Substitutions in a nanobody directed at a cupin

The target was a cupin from Alteromonadaceae: MLNQDYSKAVTIFTAKQPYEPSPATHVWRKKLEREQAEAGRATSIVRYDPGASFATHQHPHGEEILVLEGVFSDASGDYPAGSYIRNPAGTEHAPWSREGCELLVKLCYFQPGDLQTVRINTAKAGWHQGHAREHKVLPLHQFNGQITELVWLGEGHCWRPVIPAGGLEMLVIEGTLQHSQTLLPAGTWLRCPQALCDRFDVVTGPARLFVKTGHLPMETK

The starting nanobody, numbered sequentially along its chain: EVQLVESGGGLVQPGGSLRLSCAASGFTFSDYYMSWVRQAPGKGLEWIGTIGRRGIRQYNPSLKSLVTISRDNSKNTLYLQMNSLRAEDTATYYCAAQRNILNVSDIDGMEYWGQGTTVTVSS

Structure prediction before any mutation:
């Protein structure tokens, strides 16, 4: 079990984290949160060495992937950096990476009835205007109050996200934010319950973020 | 002011090895994809390879066996290791930087360029 107290904010500077072995040769992980060893909810940075492949496997509880760098491949195609992929429960594939890649992977976050397969190349997708000129949003998926999107923030912008009871998770893909007195450079992964994070300032922009809200187990009572 | 300064060029014999460096300043180095590009005398620009912000390397397939790109974000430095050099590898070698992830081999997408360092492969 790793980072399973959802009442606490968690910040991990993944650029400084060492890779750990995975069950597959030449596939490596930086563990961010994990309910159980190889089952249950898990969020990791995953790296494929050049030429690495992973044997055919099923996603019994669903898989989300954001390609952070390089090219990720499976039988349905090649997915360069910026690609967002959802593989719903019960699907299977045998992925590979000819040149290597790095991914954000989330396992077992699909709610019952969330059966959509998603493939978005965000490098080619249009951004929507947010509440300010310096705030843009690229929707990736939403289901039952869970919202997944990319967020773009201009230099110097003060961002106050709306955080539901199911909390906020983000990965800083590009740029540097600040929360309180802590700098959050590219590679920072942050998970935050509703009450603990209210404002992020762009120190070095533009910033690009992976943002997911409303998906975390609520600490009741 | 943004600066990219290459060093380590010079004369080397065929079959030899050489390590080039590119010192970066004036921007957040760790946010940028860093590339090596070369230009042989009388020829166009040739992309050698790119190392991403997260360390994934992509290479020109014709050069992949001869080169290794690395970076040290703590030193704001990009490196190019070249081995088994041939006379045809004689060129000016440039480092370049870009933030966009659309196409790492697209030379027109590179925002910052160094002045170049010359490598001559000759007996």
């Amino acid at each position: 079990m790793l980072n399973q107290d959802y009442s606490k904010a968690v910040t991990i500077f993944t650029a400084k984290q060492p890779y750990e072995p995975s069950p597959a040769t030449h596939v490596w992980r930086k563990k961010l949160e994990r309910e159980q060893a190889e089952a249950g909810r898990a969020t990791s940075i995953v790296r494929y060495d050049p030429g690495a492949s992973f044997a055919t496997h099923q996603h019994p509880h669903g898989e989300e992937i954001l390609v952070l760098e390089g090219v990720f491949s499976d039988a349905s195609g090649d997915y360069p950096a910026g690609s967002y992929i959802r593989n719903p429960a019960g699907t299977e594939h045998a992925p590979w990476s000819r040149e290597g890649c790095e991914l954000l992977v989330k396992l077992c976050y699909f709610q019952p009835g969330d059966l959509q397969t998603v493939r978005i190349n965000t490098a080619k997708a249009g951004w929507h205007q947010g509440h300010a000129r310096e705030h843009k949003v690229l929707p990736l998926h939403q289901f039952n109050g869970q919202i997944t999107e990319l967020v773009w923030l201009g230099e110097g912008h003060c961002w106050r996200p709306v955080i539901p009871a199911g909390g906020l998770e983000m990965l800083v893909i590009e740029g540097t934010l600040q929360h309180s007195q802590t700098l959050l450079p590219a590679g920072t992964w942050l998970r935050c319950p509703q009450a603990l994070c209210d404002r992020f300032d762009v120190v070095t922009g533009p910033a690009r973020l992976f943002v997911k809200t409303g998906h975390l187990p609520m600490e009741t009572k | 002011e943004v600066q990219l300064v290459e060093s380590g060029g010079g004369l080397v014999q065929p079959g030899g090895s050489l390590r080039l460096s590119c010192a970066a300043s004036g921007f957040t180095f760790s946010d940028y994809y860093m590339s090596w590009v070369r230009q042989a005398p009388g020829k166009g620009l040739e992309w050698i390879g790119t190392i991403g912000r997260r360390g994934i390397r992509q290479y020109n397939p014709s050069l992949k066996s001869l080169v290794t790109i690395s970076r040290d974000n703590s030193k704001n430095t990009l490196y190019l290791q070249m081995n088994s050099l041939r006379a045809e590898d004689t060129a000016t070698y440039y480092c370049a930087a870009q933030r966009n992830i659309l196409n790492v081999s697209d030379i027109d997408g590179m925002e910052y360029w160094g002045q170049g360092t010359t490598v001559t492969v000759s007996s």

All structures and binding effects here came from computation rather than measurement.

The first candidate changed Leu102 to Glu in the binder's CDR3, where the leucine had rested against Ala123 in a target helix. The substitution was predicted to strengthen binding, and this design became the reference, the best so far and the basis for further changes. The glutamate kept the Ala123 contact and formed a salt bridge with target Arg208, while binder Ile56 gained contact with target Gly70. A charged side chain may have suited this spot better than a hydrocarbon one.

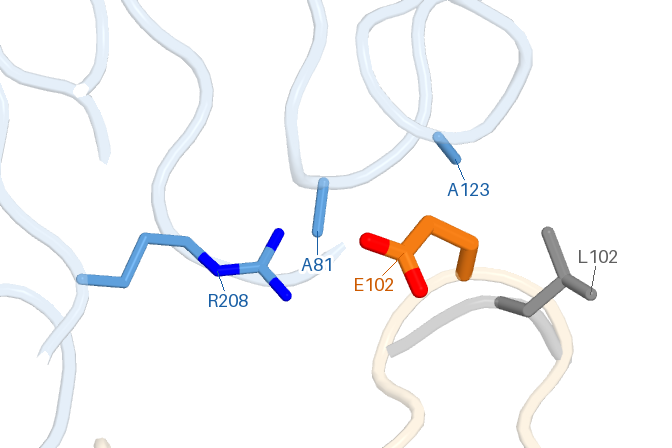
Leu102 to Glu, with the old side chain gray, the new one orange, and target Ala81, Ala123 and Arg208 blue. These views use one predicted model apiece and draw its polar contacts as dashes; some don't hold up in repeat predictions, and the text doesn't count them.

In CDR2, Arg54 to Thr replaced a residue that lay against target Leu68, Glu69 and Glu102, with a backbone hydrogen bond to Glu69 and a salt bridge to the target's Glu102. The candidate scored level with the reference, which was kept. Threonine lost the salt bridge but hydrogen-bonded to target Arg47 and Glu69 through both backbone and side chain, and binder Ile56 also reached Arg47. These short-range contacts probably made up for the lost charge pair.

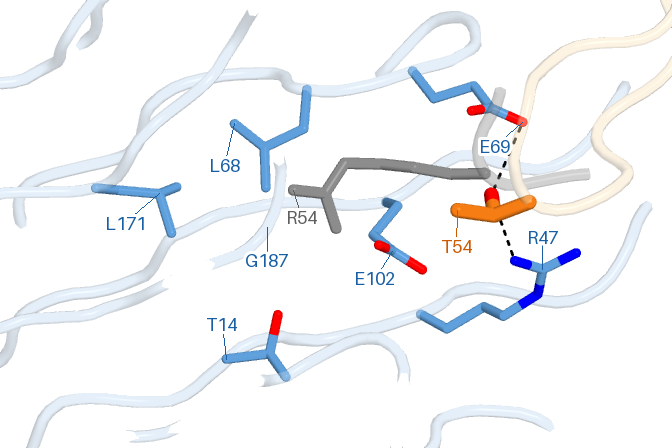
Arg54 to Thr, with target Arg47, Leu68, Glu69 and Glu102.

Next came Arg99 to Tyr in CDR3, where the arginine had leaned on target Glu174. This candidate was predicted to bind worse and was dropped. Tyrosine touched target Glu174, Gly205 and Pro206 and hydrogen-bonded to the backbone of Gly175 and Pro206. Added contacts thus did not guarantee a gain, perhaps because a rigid ring was awkward to fit between these loops.

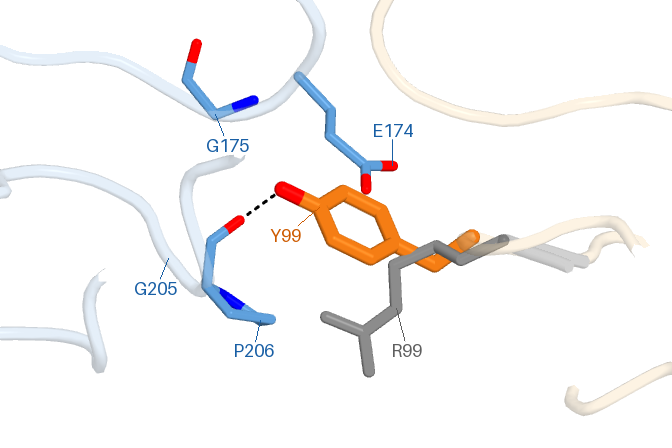
Arg99 to Tyr, with target Glu174, Gly175, Gly205 and Pro206.

Glu111 to Asp shortened a CDR3 side chain that had no lasting contact with the target. Predicted binding was essentially unchanged, and the reference stood. Aspartate made no stable contact either, although binder Ile56 lost touch with target Gly70. Keeping the same charge away from the interface apparently mattered little.

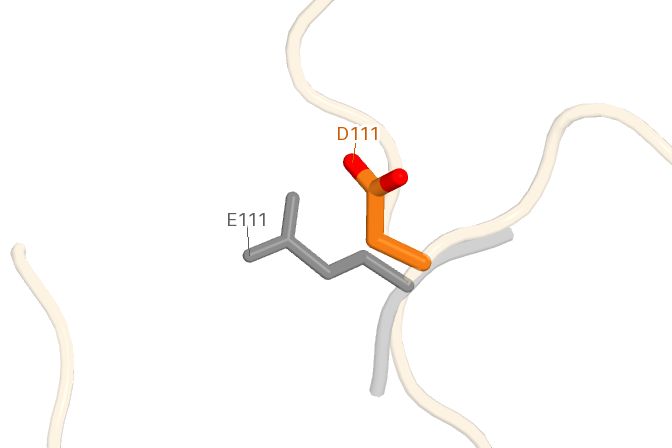
Glu111 to Asp, with no target residue near enough to draw.

Binder Glu102 to Arg reversed the charge of the residue that touched target Ala123 and paired with Arg208. The candidate scored about the same as the reference, so glutamate stayed. Arginine only grazed Ala123, and Ile56 lost its contact with target Gly70. However, binder Gln58 gained a hydrogen bond to target Glu99, and binder Arg99 one to the backbone of target Gly205, which may have compensated. The salt bridge appeared dispensable, so the earlier gain may have owed as much to replacing leucine with a polar residue.

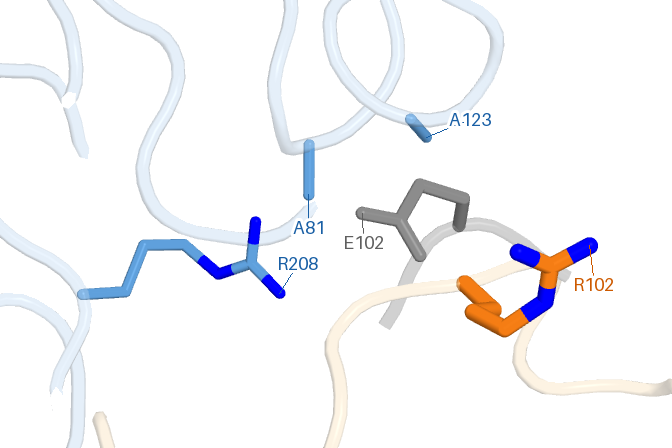
Binder Glu102 to Arg, with target Ala81, Ala123 and Arg208.

Arg54 to Tyr put an aromatic ring in place of the binder arginine that lay along target Leu68 and Glu69 and paired with target Glu102. The substitution was predicted to weaken binding and was not kept. Tyrosine covered the same residues and made backbone hydrogen bonds to target Arg47 and Glu69. Unlike threonine, it offered no side-chain hydrogen bond in exchange for the salt bridge, a plausible reason for the difference.

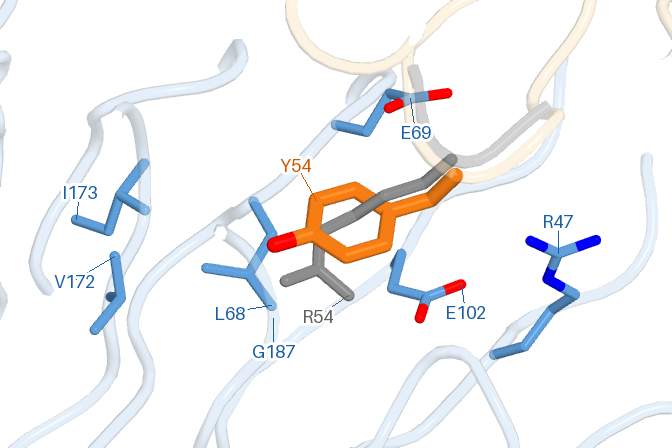
Arg54 to Tyr, with target Arg47, Leu68, Glu69 and Glu102.

In CDR1, Tyr33 to Arg replaced a ring that sat against target Glu69. By the model, this candidate was less likely to bind, and tyrosine was retained. Despite the nearby negative charge, arginine found no steady partner. The ring probably provided a firm surface that a flexible chain could not.

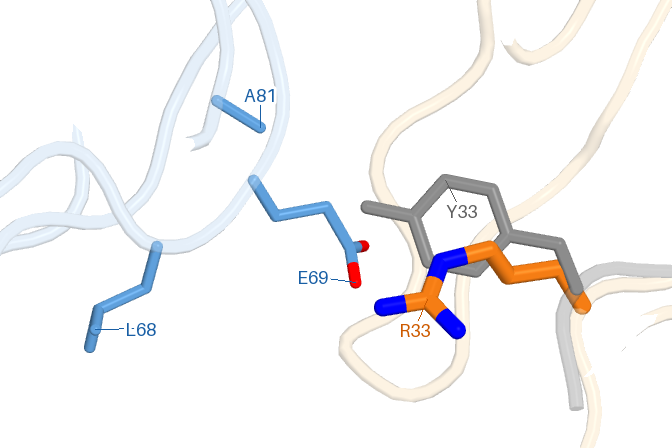
Tyr33 to Arg, with target Leu68, Glu69 and Ala81.

The following candidate combined Arg54 to Ser, Asn100 to Ser and Asn103 to Asp. The arginine had engaged target Leu68, Glu69 and Glu102, whereas neither CDR3 asparagine had a stable contact. It scored above the reference and replaced it, carrying all three substitutions forward. Ser54 hydrogen-bonded to target Glu69 through its hydroxyl, and to Arg47 and Glu69 through its backbone. Ser100 bonded to target Glu174, and Asp103 just brushed Ala123. Elsewhere in the binder, Tyr33 bonded to the backbone of target Leu68, Arg99 bonded to that of Gly205, and Ile101 met target Ile173, while Ile56 left Gly70. Small hydroxyl residues may have let both loops settle against the target's glutamates, but no single substitution could be credited.

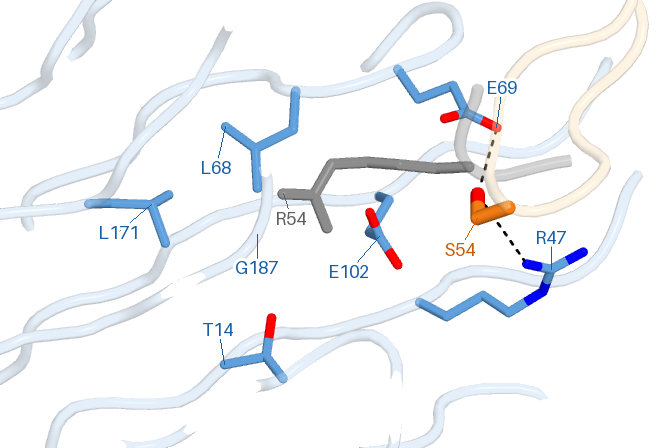
Arg54 to Ser, with target Arg47, Leu68, Glu69 and Glu102.

Arg53 to Trp altered a CDR2 residue whose backbone bonded to target Glu69 and whose side chain bonded to the backbone of target Ile173. The candidate was predicted to bind far worse and was discarded. The model found no reliable placement for it, so new contacts could not be read. A broad indole may not have fitted where the slender arginine reached.

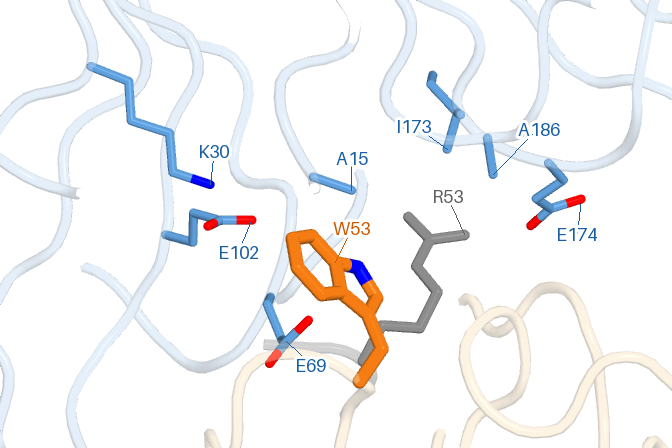
Arg53 to Trp, laid onto the earlier design's pose, with target Glu69, Ile173 and Glu174.

Ser54 to Tyr enlarged the binder residue that now hydrogen-bonded to target Arg47 and Glu69. It scored below the reference, and serine stayed. The ring lay against target Leu68, Glu69 and Glu102 and the backbone bond to Glu69 survived, but the serine's other bonds vanished. Binder Tyr33 also lost a hydrogen bond to target Glu69, Ile101 its contact with Ile173, and binder Glu102 a bond to target Thr122. Again, bulk at this position seemed a poor trade for a polar side-chain interaction.

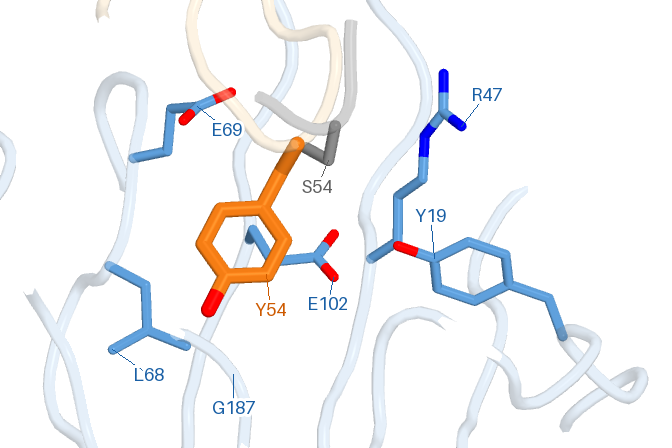
Ser54 to Tyr, with target Arg47, Leu68, Glu69 and Glu102.

Ile56 to His changed a CDR2 residue nestled among target Arg47, Glu69, Gly100 and Cys101, with its backbone bonded to Glu69. The substitution was predicted to weaken binding greatly and was rejected. No trustworthy complex emerged. A flat, polar imidazole was presumably a poor match for a niche filled by a branched aliphatic chain.

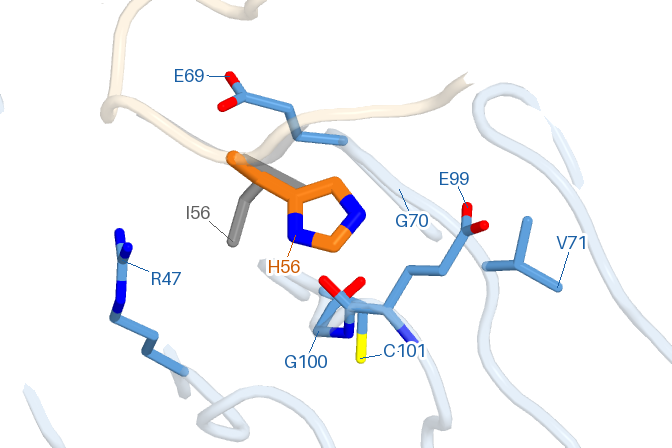
Ile56 to His, laid onto the earlier design's pose, with target Arg47, Glu69, Gly100 and Cys101.

Arg57 to Lys, Ile101 to Tyr and Glu102 to Gln were then made together in the binder. Arg57 had only skimmed target Glu99. Ile101 had fitted against target Leu68, Ala81 and Ile173, with a backbone bond to Glu174. Glu102 had touched target Gly82 and Ala123, bonded to Thr122 and paired with Arg208. The candidate was predicted to bind worse, and none of the changes was kept. Lys57 remained marginal, Tyr101 contacted target Ala81, Gly82, Ile173 and Arg208 but lost Leu68 and Glu174, and Gln102 retained only Ala123. The CDR3 losses were the likelier cause, though their effects could not be separated.

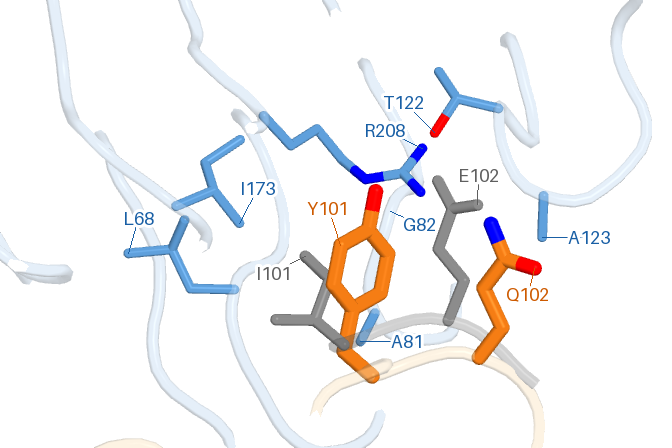
Binder Ile101 to Tyr and Glu102 to Gln, with target Leu68, Ala81, Thr122, Ala123, Ile173 and Arg208.

Gln58 to Asn removed a methylene from a CDR2 side chain that rested on target Gly70. The candidate scored far below the reference and was set aside. Asparagine made only glancing contact with target Glu99, and binder Glu102 lost its bond to target Thr122. Reach may have mattered, but these modest changes did not explain so large a drop.

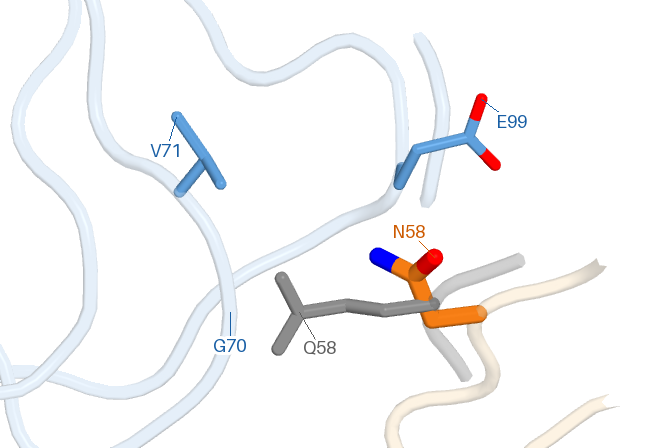
Gln58 to Asn, with target Gly70, Val71 and Glu99.

Gln98 to Arg added a positive charge at a CDR3 position with no persistent target contact. By the model, this candidate was more likely to bind, and it became the reference. Arginine had no steady partner on the target either, so contacts did not account for the gain. An effect on loop shape or a longer-range attraction to the acidic site was possible.

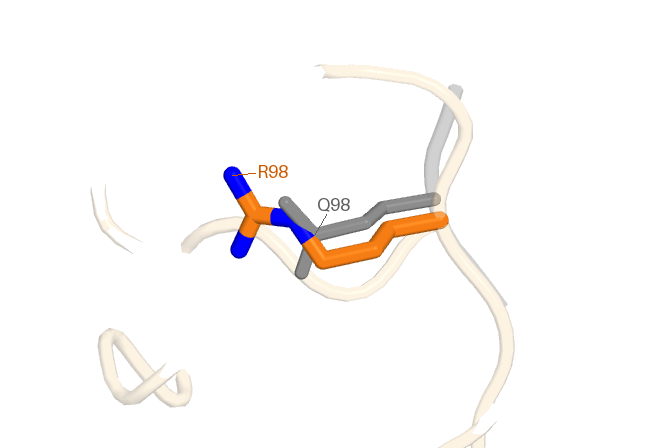
Gln98 to Arg, with no target residue close enough to show.

Another candidate joined Gly52 to Asn, Gly55 to Asn and Arg99 to Asn. Binder Gly52 had scarcely touched target Glu69, Gly55 had bonded to it through the backbone, and Arg99 had bonded to the backbone of target Gly205. The combination was predicted to bind much worse and was dropped. It could not be placed on the target with confidence. Side chains at the glycines may have crowded or reshaped the CDR2 turn, but no substitution was tested alone.

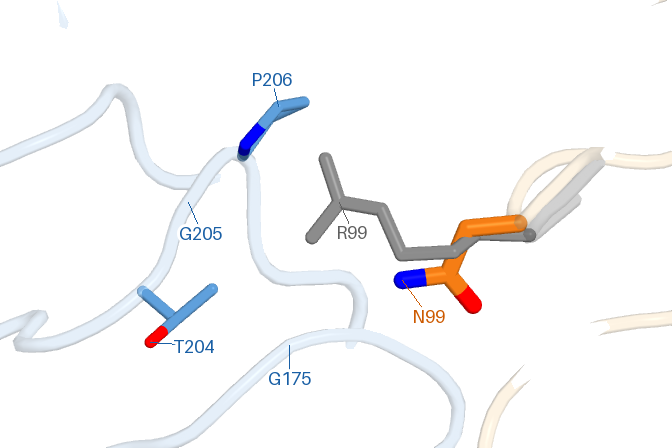
Arg99 to Asn, laid onto the earlier design's pose, with target Gly175, Thr204, Gly205 and Pro206.

Ile101 to Leu moved a branch point in the binder residue that contacted target Leu68, Ala81 and Ile173 and made a backbone bond to Glu174. The substitution was predicted to weaken binding, so isoleucine stayed. Leucine held on to Ala81 alone. Binder Arg99 gained contact with target Glu174, but Tyr33, Gly55 and Ile56 lost hydrogen bonds to target Glu69. Since the two side chains are isomers, shape probably mattered here, and a poorer fit in CDR3 may have unsettled the other loops.

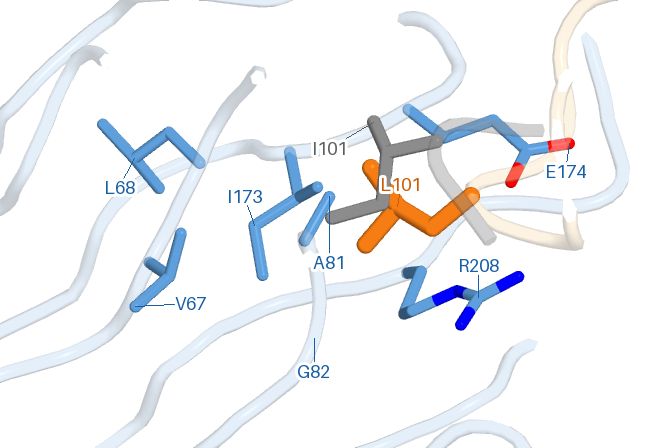
Ile101 to Leu, with target Leu68, Ala81, Ile173 and Glu174.

Arg99 to Gln removed the charge from the binder side chain that bonded to the backbone of target Gly205. The candidate scored on a par with the reference, which was retained. Glutamine lightly touched target Glu174, Gly175 and Pro206, and binder Lys64 gained a salt bridge with target Glu99. That pair may have offset the loss, or the position may simply have tolerated a flexible polar chain better than a ring.

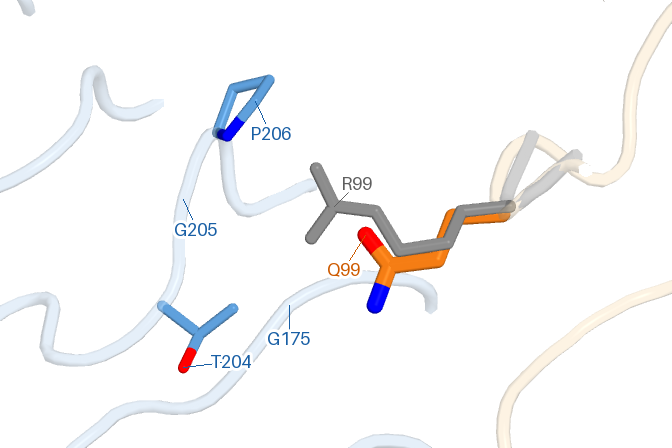
Arg99 to Gln, with target Gly175, Thr204, Gly205 and Pro206.

The best design overall carried Arg54 to Ser, Gln98 to Arg, Asn100 to Ser, Leu102 to Glu and Asn103 to Asp. It was predicted to bind far better than the starting nanobody, with a confidently modelled interface.

Its sequence was: EVQLVESGGGLVQPGGSLRLSCAASGFTFSDYYMSWVRQAPGKGLEWIGTIGRSGIRQYNPSLKSLVTISRDNSKNTLYLQMNSLRAEDTATYYCAARRSIEDVSDIDGMEYWGQGTTVTVSS

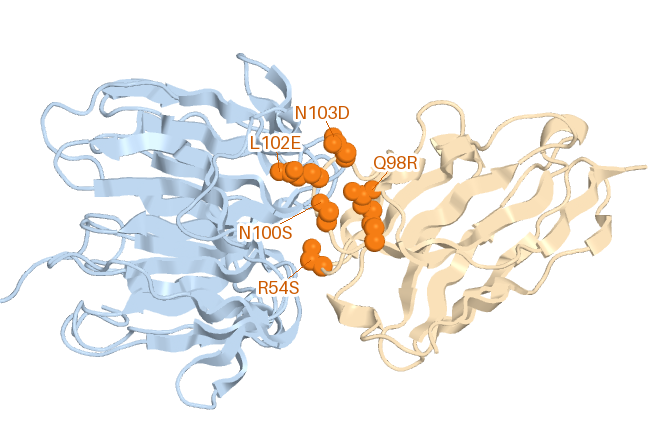
The whole final complex, with the target pale blue, the binder pale orange, and side chains that differ from the start as orange spheres.

Taken together, the predictions favored a binder that surrounded target Glu69 with hydrogen bonds, from Tyr33, the backbone of residues 53 to 56, and a small hydroxyl side chain at 54. They favored isoleucine at binder position 56, against target Arg47, Gly100 and Cys101, and at 101, against target Leu68, Ala81 and Ile173. Long polar side chains were preferred at binder Arg53 and Gln58, and Ser100 supplied a hydrogen bond to target Glu174. Binder position 102 accepted either charge, position 99 accepted arginine or glutamine, and Arg98 helped without a steady contact. The predictions argued against aromatic rings at binder positions 53, 54, 56 and 99, arginine at 33, and, less certainly, replacing the CDR2 glycines. Even the conservative substitutions Gln58 to Asn and Ile101 to Leu were disfavored, suggesting that length and branching mattered there as much as chemical class.